# Shaping a minibinder against a glucose-subfamily PTS IIA component

The target is the IIA component of a glucose-subfamily phosphotransferase system (PTS) from Actinomycetaceae, or possibly one domain of it. Such proteins relay a phosphoryl group during sugar uptake.

Target sequence: MLEVCSPLSGTIIALEDVDDPVLAQGIVGSGIAVAPVEERWHDVVCPTDGKLLKVHPHAFIVFCPSGIGILVHLGIDTVKLRGKGFEVLKAEGDTVHKGEAIVRWDSAVTKEAGLSTSVSVIACDLPAEMLTMHTSPGNSIAREDHLYTVKSG

The starting design is a 67-residue minibinder that meets the target mainly through two helices.

Starting sequence: QETREEERNLEMRLLRRLIKKLKKYIKKMLDEDGDDGRTNKKRRRIIERAFEFIILISDDDDEIEEQ

Folding the sequences together gives this model.
Amino acid sequence: MLEVCSPLSGTIIALEDVDDPVLAQGIVGSGIAVAPVEERWHDVVCPTDGKLLKVHPHAFIVFCPSGIGILVHLGIDTVKLRGKGFEVLKAEGDTVHKGEAIVRWDSAVTKEAGLSTSVSVIACDLPAEMLTMHTSPGNSIAREDHLYTVKSG
Amino acid sequence: QETREEERNLEMRLLRRLIKKLKKYIKKMLDEDGDDGRTNKKRRRIIERAFEFIILISDDDDEIEEQ
């Protein structure tokens, strides 16, 4: 079983309610979203232990020893910012642990561009029945608190 | 060395599975029967987002543009 924790503090949103149809429809996988607390700066932390398989300013994938990939996607359409407002703190291939800062995010830059700051935390290529949720939409969540567990398959 | 090679194989299989899913979804959106002109903008956004995700997880952007 793999425990997946929130990369930042905020309020839980159902993944199907984010304004990205590919994320909301579960094409990449199943998970949950977080509306960040109303702070300008966020240290976006690693949600689980693993290897940093992909890292871009607005998104990263942690590959766990179990073979599960966890995607953290910062905001909606934020690829269009071309890195503005994001500072990548780790490199692809790095061994990373839960709670380590991966990206430092100036979310005011995202908001000034008119883009949503909703953060998606997705278990790649897994259906919803493989996840056990530990929270519900509307609840508060602290950075590093438990979002869901991925069942061993 | 074998353990590192096995890890890389698993990593690449995950990425390939995701790309395959995204490409299949794009094809579905392109091939949808009974296409309604008023949903065309929504469909285009979905296709664009799917391509952007393929680029995000891909190592070679030139291959995506050629297709």

The target's site combines hydrophobic residues, including Val22, Ile27, Val28, Leu53 and Phe63, with the histidines His56 and His73. Its charged residues include Asp19, Asp20, Asp77, Asp125, Lys51 and Lys54.

All structures and binding outcomes here are computed predictions, not measurements. Each mutant is made from, and compared with, the best binder so far, called the working design.

## Around the target's Ile27, Val28 and Asp125

Leu18→Tyr alters a residue on binder helix 1 that nestles against the target's Val28, Cys124 and Asp125. The mutant ranks far lower, and the starting design stays. No reliable binding arrangement emerges, so new contacts cannot be described. The long, rigid phenol may be too large for the space leucine fills.

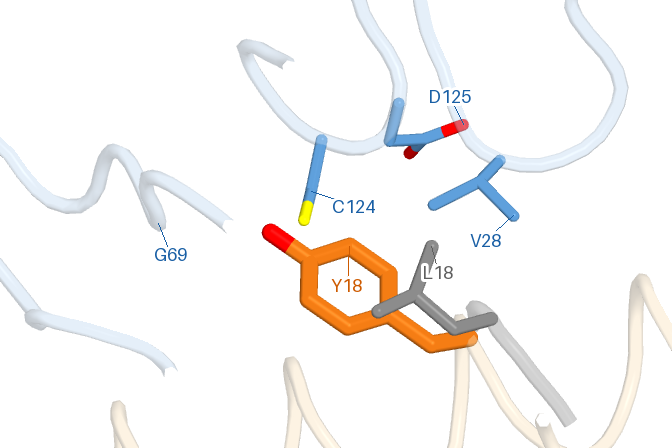
Leu18→Tyr near the target's Val28, Cys124 and Asp125, with the old side chain gray, the new one orange and target residues blue. Throughout, dashed lines are the polar contacts of just the one model drawn; the text counts only contacts that most of the models share.

Lys21→Pro replaces a helix 1 residue that hydrogen-bonds to the backbone of target Ile27 and forms a salt bridge with Asp125. Predicted binding is much weaker. Proline only grazes Ile27, and both polar interactions disappear. Lacking a backbone NH, it probably also disturbs the helix.

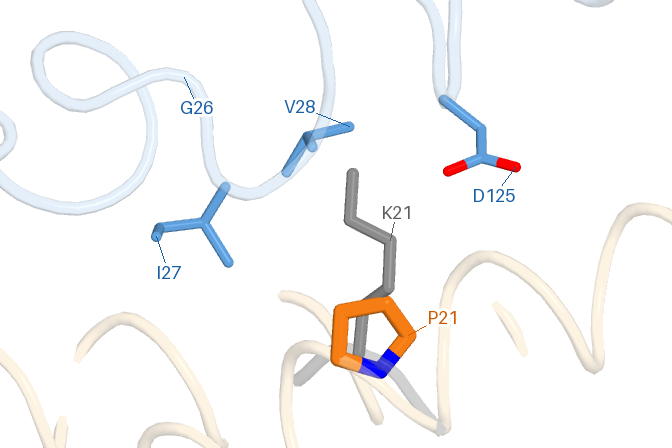
Lys21→Pro beside the target's Ile27, Val28 and Asp125.

Tyr25→Phe/Ile46→Thr changes both helices. Binder Tyr25 lies against target Ile27 and hydrogen-bonds to Gln25, while binder Ile46 rests on target Pro21. This mutant ranks higher and becomes the working design. Phe25 keeps the Ile27 contact without the hydrogen bond, and Thr46 still meets Pro21. The hydroxyl at position 25 therefore seems dispensable, but the contacts do not explain the gain, and neither mutation can be credited alone.

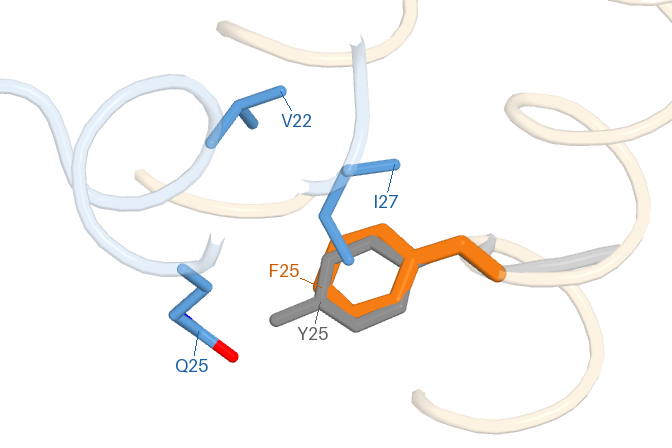
Tyr25→Phe near the target's Val22, Gln25 and Ile27.

Leu18→Ser puts a small polar group where leucine meets the target's Val28, Cys124 and Asp125. The result is a far poorer predicted binder and is set aside. Serine loses Val28 and scarcely reaches the other two, and binder Lys21 loses its hydrogen bond to target Ile27. Serine probably leaves a hydrophobic space unfilled, so together with tyrosine it suggests a narrow tolerance for size.

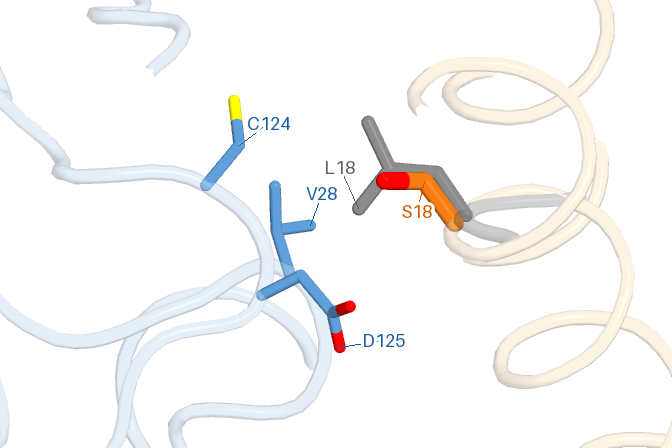
Leu18→Ser facing the target's Val28, Cys124 and Asp125.

## The target's Lys51 and Phe63 patch

Glu11→Val removes a helix 1 carboxylate that pairs with target Lys51, on a side chain that also touches Leu53 and Phe63. The ranking is about the same, and the working design stays. Valine keeps the two hydrophobic contacts, while binder Glu7 takes up a salt bridge with Lys51. This neighbor may compensate for the lost charge.

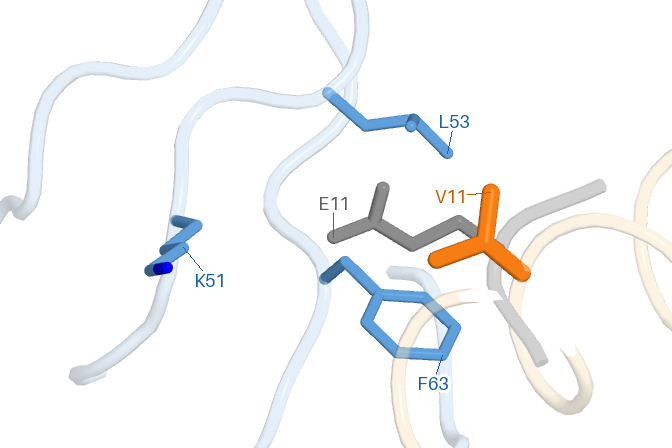
Glu11→Val near the target's Lys51, Leu53 and Phe63.

Glu11→Asp shortens the same side chain, keeping its charge near the target's Lys51, Leu53 and Phe63. Predicted binding is essentially unchanged, and the mutation is not adopted. Aspartate preserves the salt bridge and still touches both hydrophobic residues. Position 11 appears tolerant, since all the side chains tried reach Leu53 and Phe63.

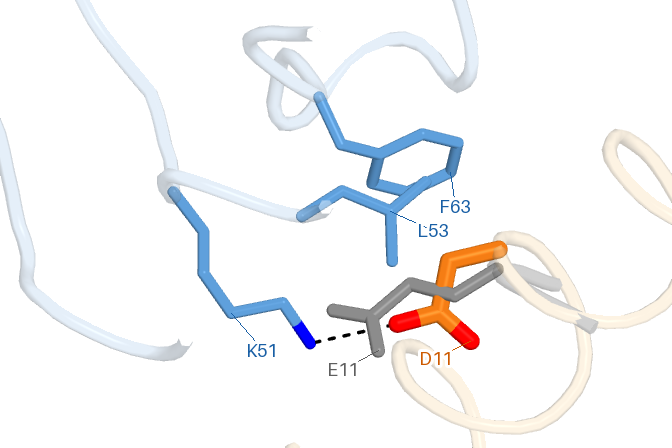
Glu11→Asp with the target's Lys51, Leu53 and Phe63.

## The hydrophobic surface from Val22 to Cys124

Leu18→Phe/Glu48→Asp exchanges the leucine on the target's Val28, Cys124 and Asp125, and shortens a helix 2 residue with no steady target contact. The pair ranks far below the working design. Phe18 touches Val28 and Cys124 but loses Asp125, while Asp48 remains uninvolved. Given the tyrosine result, a poorly fitting ring is the likelier cause, although the two mutations are not separated.

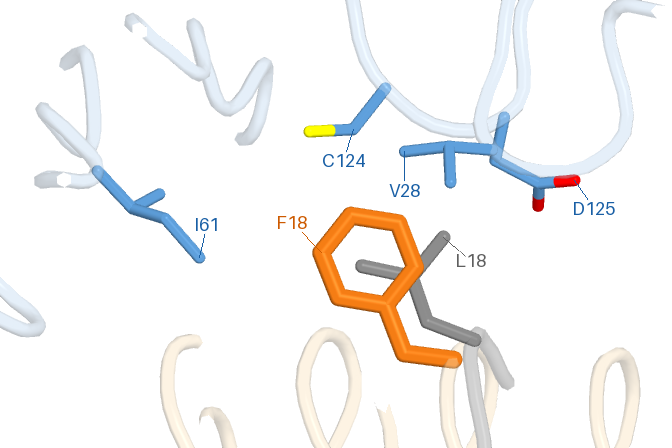
Leu18→Phe among the target's Val28, Ile61, Cys124 and Asp125.

Leu18→Gln/Phe53→Met changes that leucine along with binder Phe53, which reaches from helix 2 to the target's Val22, Leu23, Val28 and His73. Predicted binding is far weaker, and neither mutation is kept. The model cannot place this mutant with any certainty. A polar amide plausibly suits the Val28 surface badly, but methionine's share in the loss is unknown.

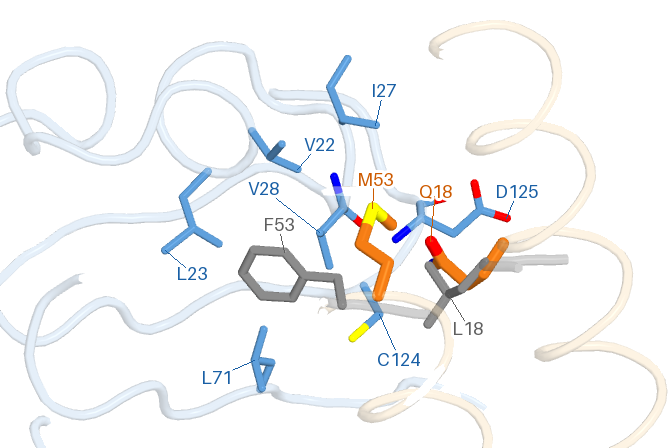
Leu18→Gln/Phe53→Met laid onto the earlier design's pose, near the target's Val22, Leu23, Val28 and Cys124.

Leu15→Phe/Phe53→Leu enlarges a helix 1 residue touching target Leu53 and shrinks the binder's ring on Val22, Leu23, Val28 and His73. The mutant ranks about level with the working design, which is retained. Phe15 reaches target Leu53 and Lys54, while the binder's new leucine keeps only Val22 and Leu23. Position 53 may not need a ring, though the two changes could offset each other.

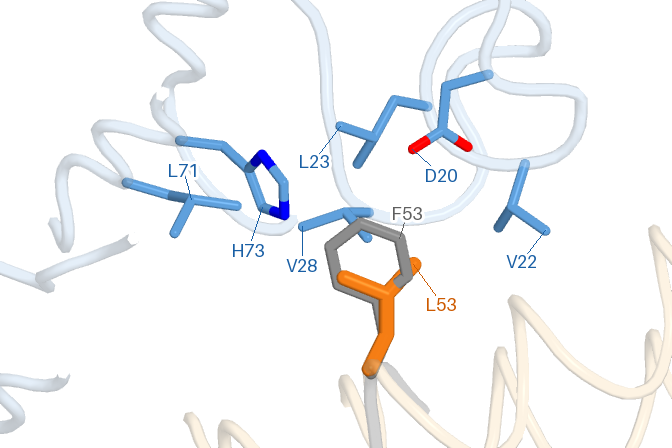
Phe53→Leu near the target's Val22, Leu23, Val28 and His73.

Arg45→His/Phe53→Ile replaces the same ring and a helix 2 arginine. That arginine forms salt bridges with target Asp19 and Asp77 and hydrogen-bonds to the Asp19 backbone. Predicted binding hardly changes, so the working design stands. His45 gives up those interactions and rests on target Pro21, while Ile53 touches Val22, Leu23 and Val28. New contacts from binder Glu52 to target Val79 and binder Ile57 to target Ile61 may compensate. Again, an aliphatic residue seems acceptable at position 53.

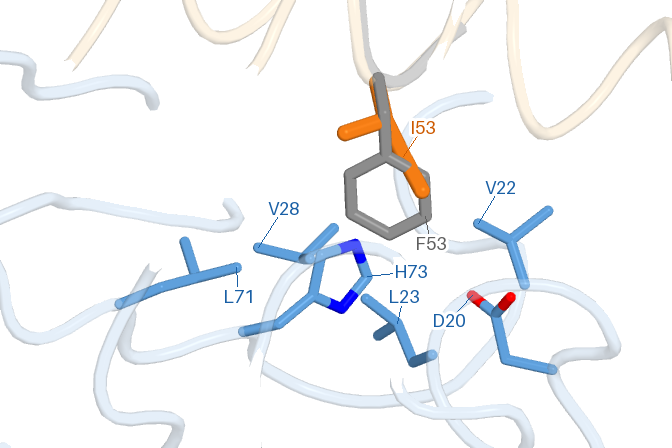
Phe53→Ile near the target's Val22, Leu23, Val28 and His73.

## The target's Leu53 region and the binder's loops

Leu15→Gln introduces an amide where the binder touches target Leu53. This is a better predicted binder, and it becomes the working design, carrying Phe25 and Thr46 forward. Glutamine keeps the Leu53 contact. Elsewhere, binder Ser58 gains a backbone hydrogen bond to target Lys54, binder Leu22 meets target Ile27, and binder Phe53 reaches target Asp20. Glutamine may suit a partly exposed position, lying against Leu53 with its polar tip in water, although the gain could also reflect these wider adjustments.

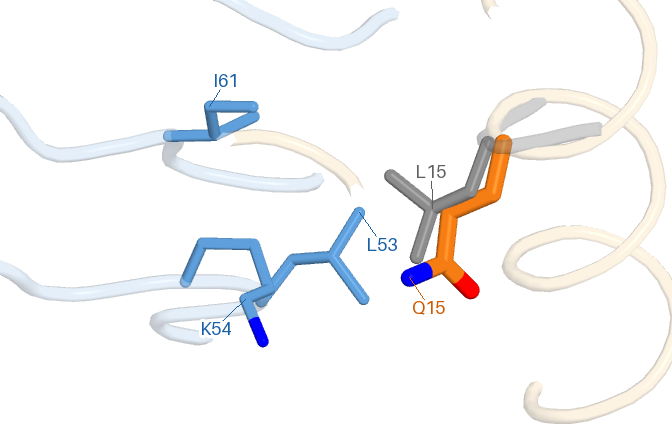
Leu15→Gln beside the target's Leu53, Lys54 and Ile61.

Glu32→Ile changes a binder loop residue that makes no lasting contact with the target. The ranking holds about steady, and the mutation is not kept. Isoleucine finds no partner either, presumably because it is too far from the site.

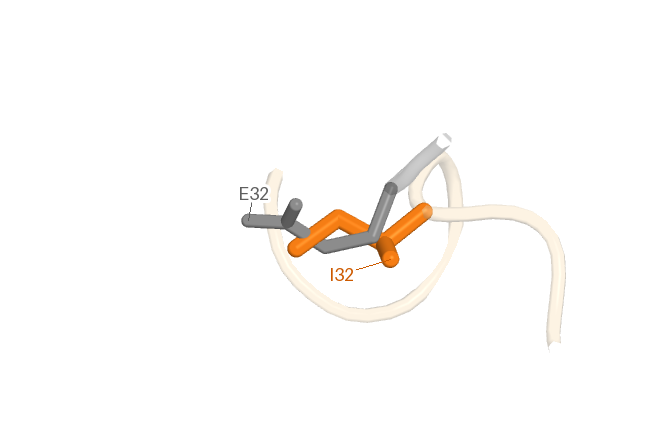
Glu32→Ile, with no target residue close enough to be drawn.

Gln1→His/Gly34→Ser alters the binder's N-terminus and a loop, neither of which steadily touches the target. Predicted binding is much the same, leaving the working design in place. Both new residues also stay clear of the interface, which probably explains the lack of effect.

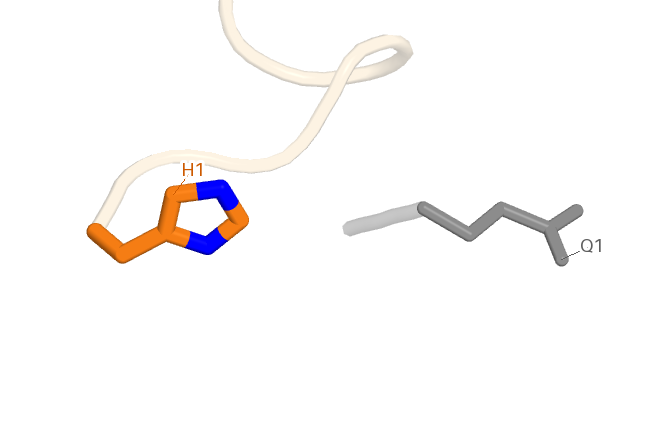
Gln1→His with the old binder laid onto the new pose and no target residue close enough to be drawn.

## The target's strands and acidic loops

Leu14→Lys places a charge on helix 1 where leucine lies against target Phe63. The mutant ranks much lower and is dropped. Lysine still touches Phe63, but binder Leu22 loses target Ile27. The likely cost is holding a charged group, poorly solvated, against a hydrophobic surface. Keeping a contact need not preserve its value.

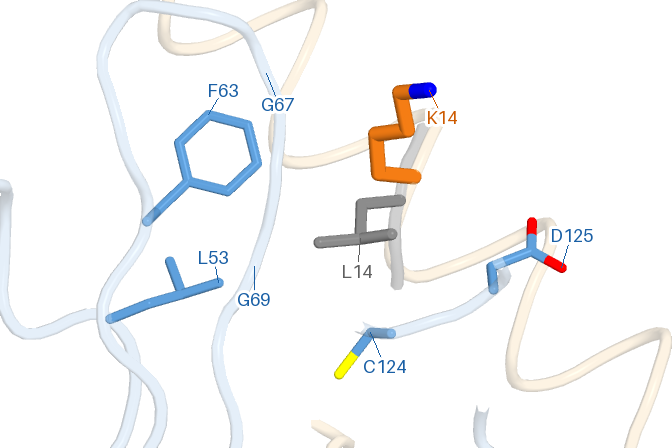
Leu14→Lys near the target's Leu53, Phe63, Cys124 and Asp125.

Gln15→Tyr/Glu52→Lys replaces the glutamine on target Leu53 and reverses a helix 2 charge that sits close to the like-charged target Asp77. Predicted binding is far weaker, so both old residues stay. Tyr15 touches target Leu53 and Lys54, and Lys52 meets Val79 without forming a salt bridge to Asp77. Binder Arg45 also loses its hydrogen bond and salt bridge to target Asp19. The cause is unclear: phenylalanine was tolerated at position 15 in another pair, and Arg45 could earlier be replaced. Removing an apparent repulsion does not guarantee a gain.

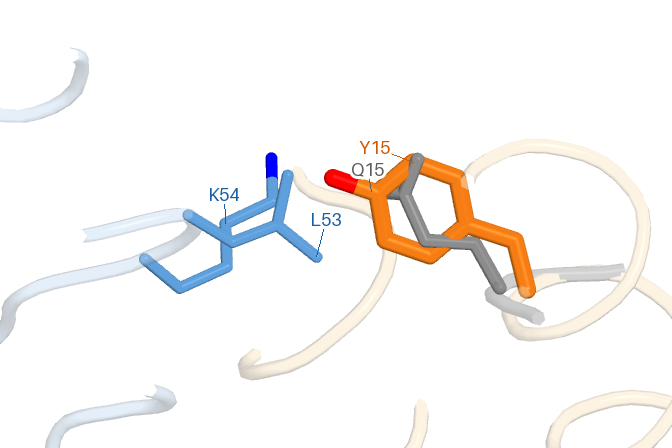
Gln15→Tyr beside the target's Leu53 and Lys54.

Lys41→Arg/Arg49→Lys swaps two basic residues on helix 2. Lys41 has no steady target partner, whereas Arg49 forms salt bridges with target Asp20 and Asp77 and hydrogen-bonds to His73. The mutant ranks about equally and is not adopted. Lys49 keeps both salt bridges and touches Pro21 but loses the hydrogen bond, while Arg41 stays out of contact. Positive charge may matter more at position 49 than the group carrying it.

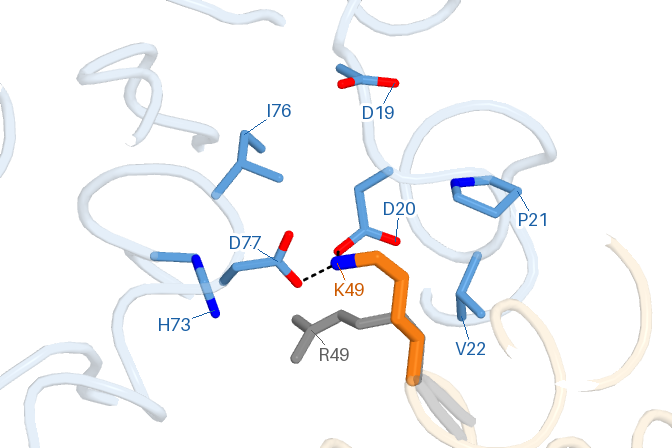
Arg49→Lys among the target's Asp20, Pro21, His73 and Asp77.

Leu56→Tyr enlarges a helix 2 residue that fits against the target's His56, Ala59 and Ile61 and makes a backbone hydrogen bond to His56. It yields a much poorer predicted binder, and leucine is retained. Tyrosine keeps those neighbors, adds Lys54 and hydrogen-bonds to the backbone of Ala59 and Phe60. However, the His56 hydrogen bond disappears, and binder Phe53 loses target Asp20. The larger ring may displace the helix enough to outweigh its new interactions.

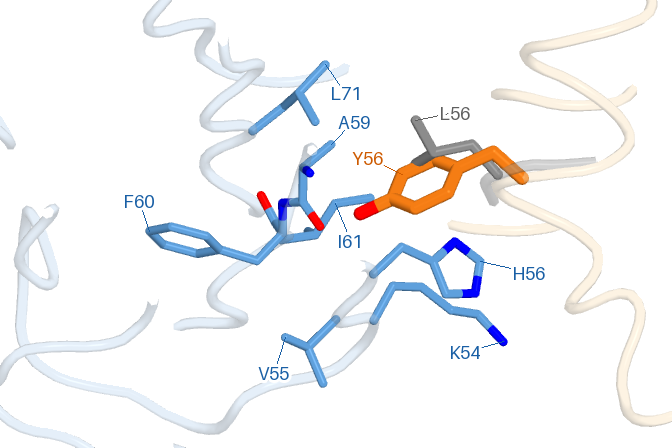
Leu56→Tyr among the target's Lys54, His56, Ala59, Phe60 and Ile61.

Glu7→Thr changes a helix 1 residue that only brushes the target's Lys51 and Phe63. Predicted binding stays about the same, and the working design is unchanged. Threonine settles against Phe63, but this peripheral contact seems to add little.

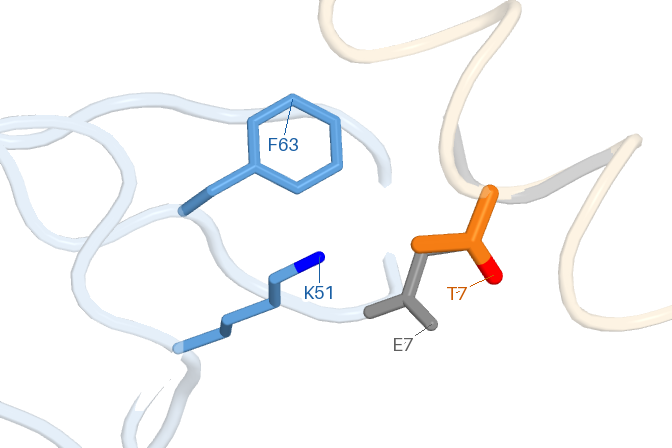
Glu7→Thr near the target's Lys51 and Phe63.

## The resulting complex

The best design overall is the starting sequence with Leu15→Gln/Tyr25→Phe/Ile46→Thr. It ranks higher than the start, and its interface is predicted with confidence.

Final sequence: QETREEERNLEMRLQRRLIKKLKKFIKKMLDEDGDDGRTNKKRRRTIERAFEFIILISDDDDEIEEQ

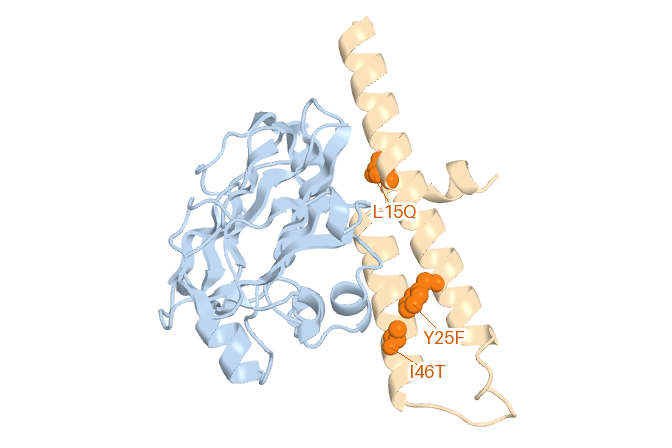
The whole final complex, with the target pale blue, the binder pale orange and side chains that differ from the start as orange spheres.

## What the target wants from a binder

The predictions favor leucine at three binder positions: 14 on target Phe63, 18 on Val28 and Cys124, and 56 on His56, Ala59 and Ile61. The evidence is fullest at position 18, where every mutant ranks far lower, whether the replacement is aromatic or polar. Binder position 53 seems more accommodating, with phenylalanine, or leucine or isoleucine in paired mutants, covering target Val22 and Leu23.

Around these hydrophobic contacts, the predictions favor binder Lys21 linking the target's Ile27 backbone and Asp125, although only proline is tested against it. Either arginine or lysine at binder position 49 pairs with target Asp20 and Asp77. Glutamine is preferred to leucine at position 15, and Phe25 with Thr46 is favored as a pair. Binder positions 7, 11 and 45 tolerate the changes tried, as do the noncontacting loop positions.

The changes to avoid are lysine at position 14, aromatic or polar residues at 18, proline at 21, tyrosine at 56, and Tyr15 combined with Lys52. Overall, the predictions favor side chains that fit the hydrophobic surface closely over larger ones that merely touch more of it.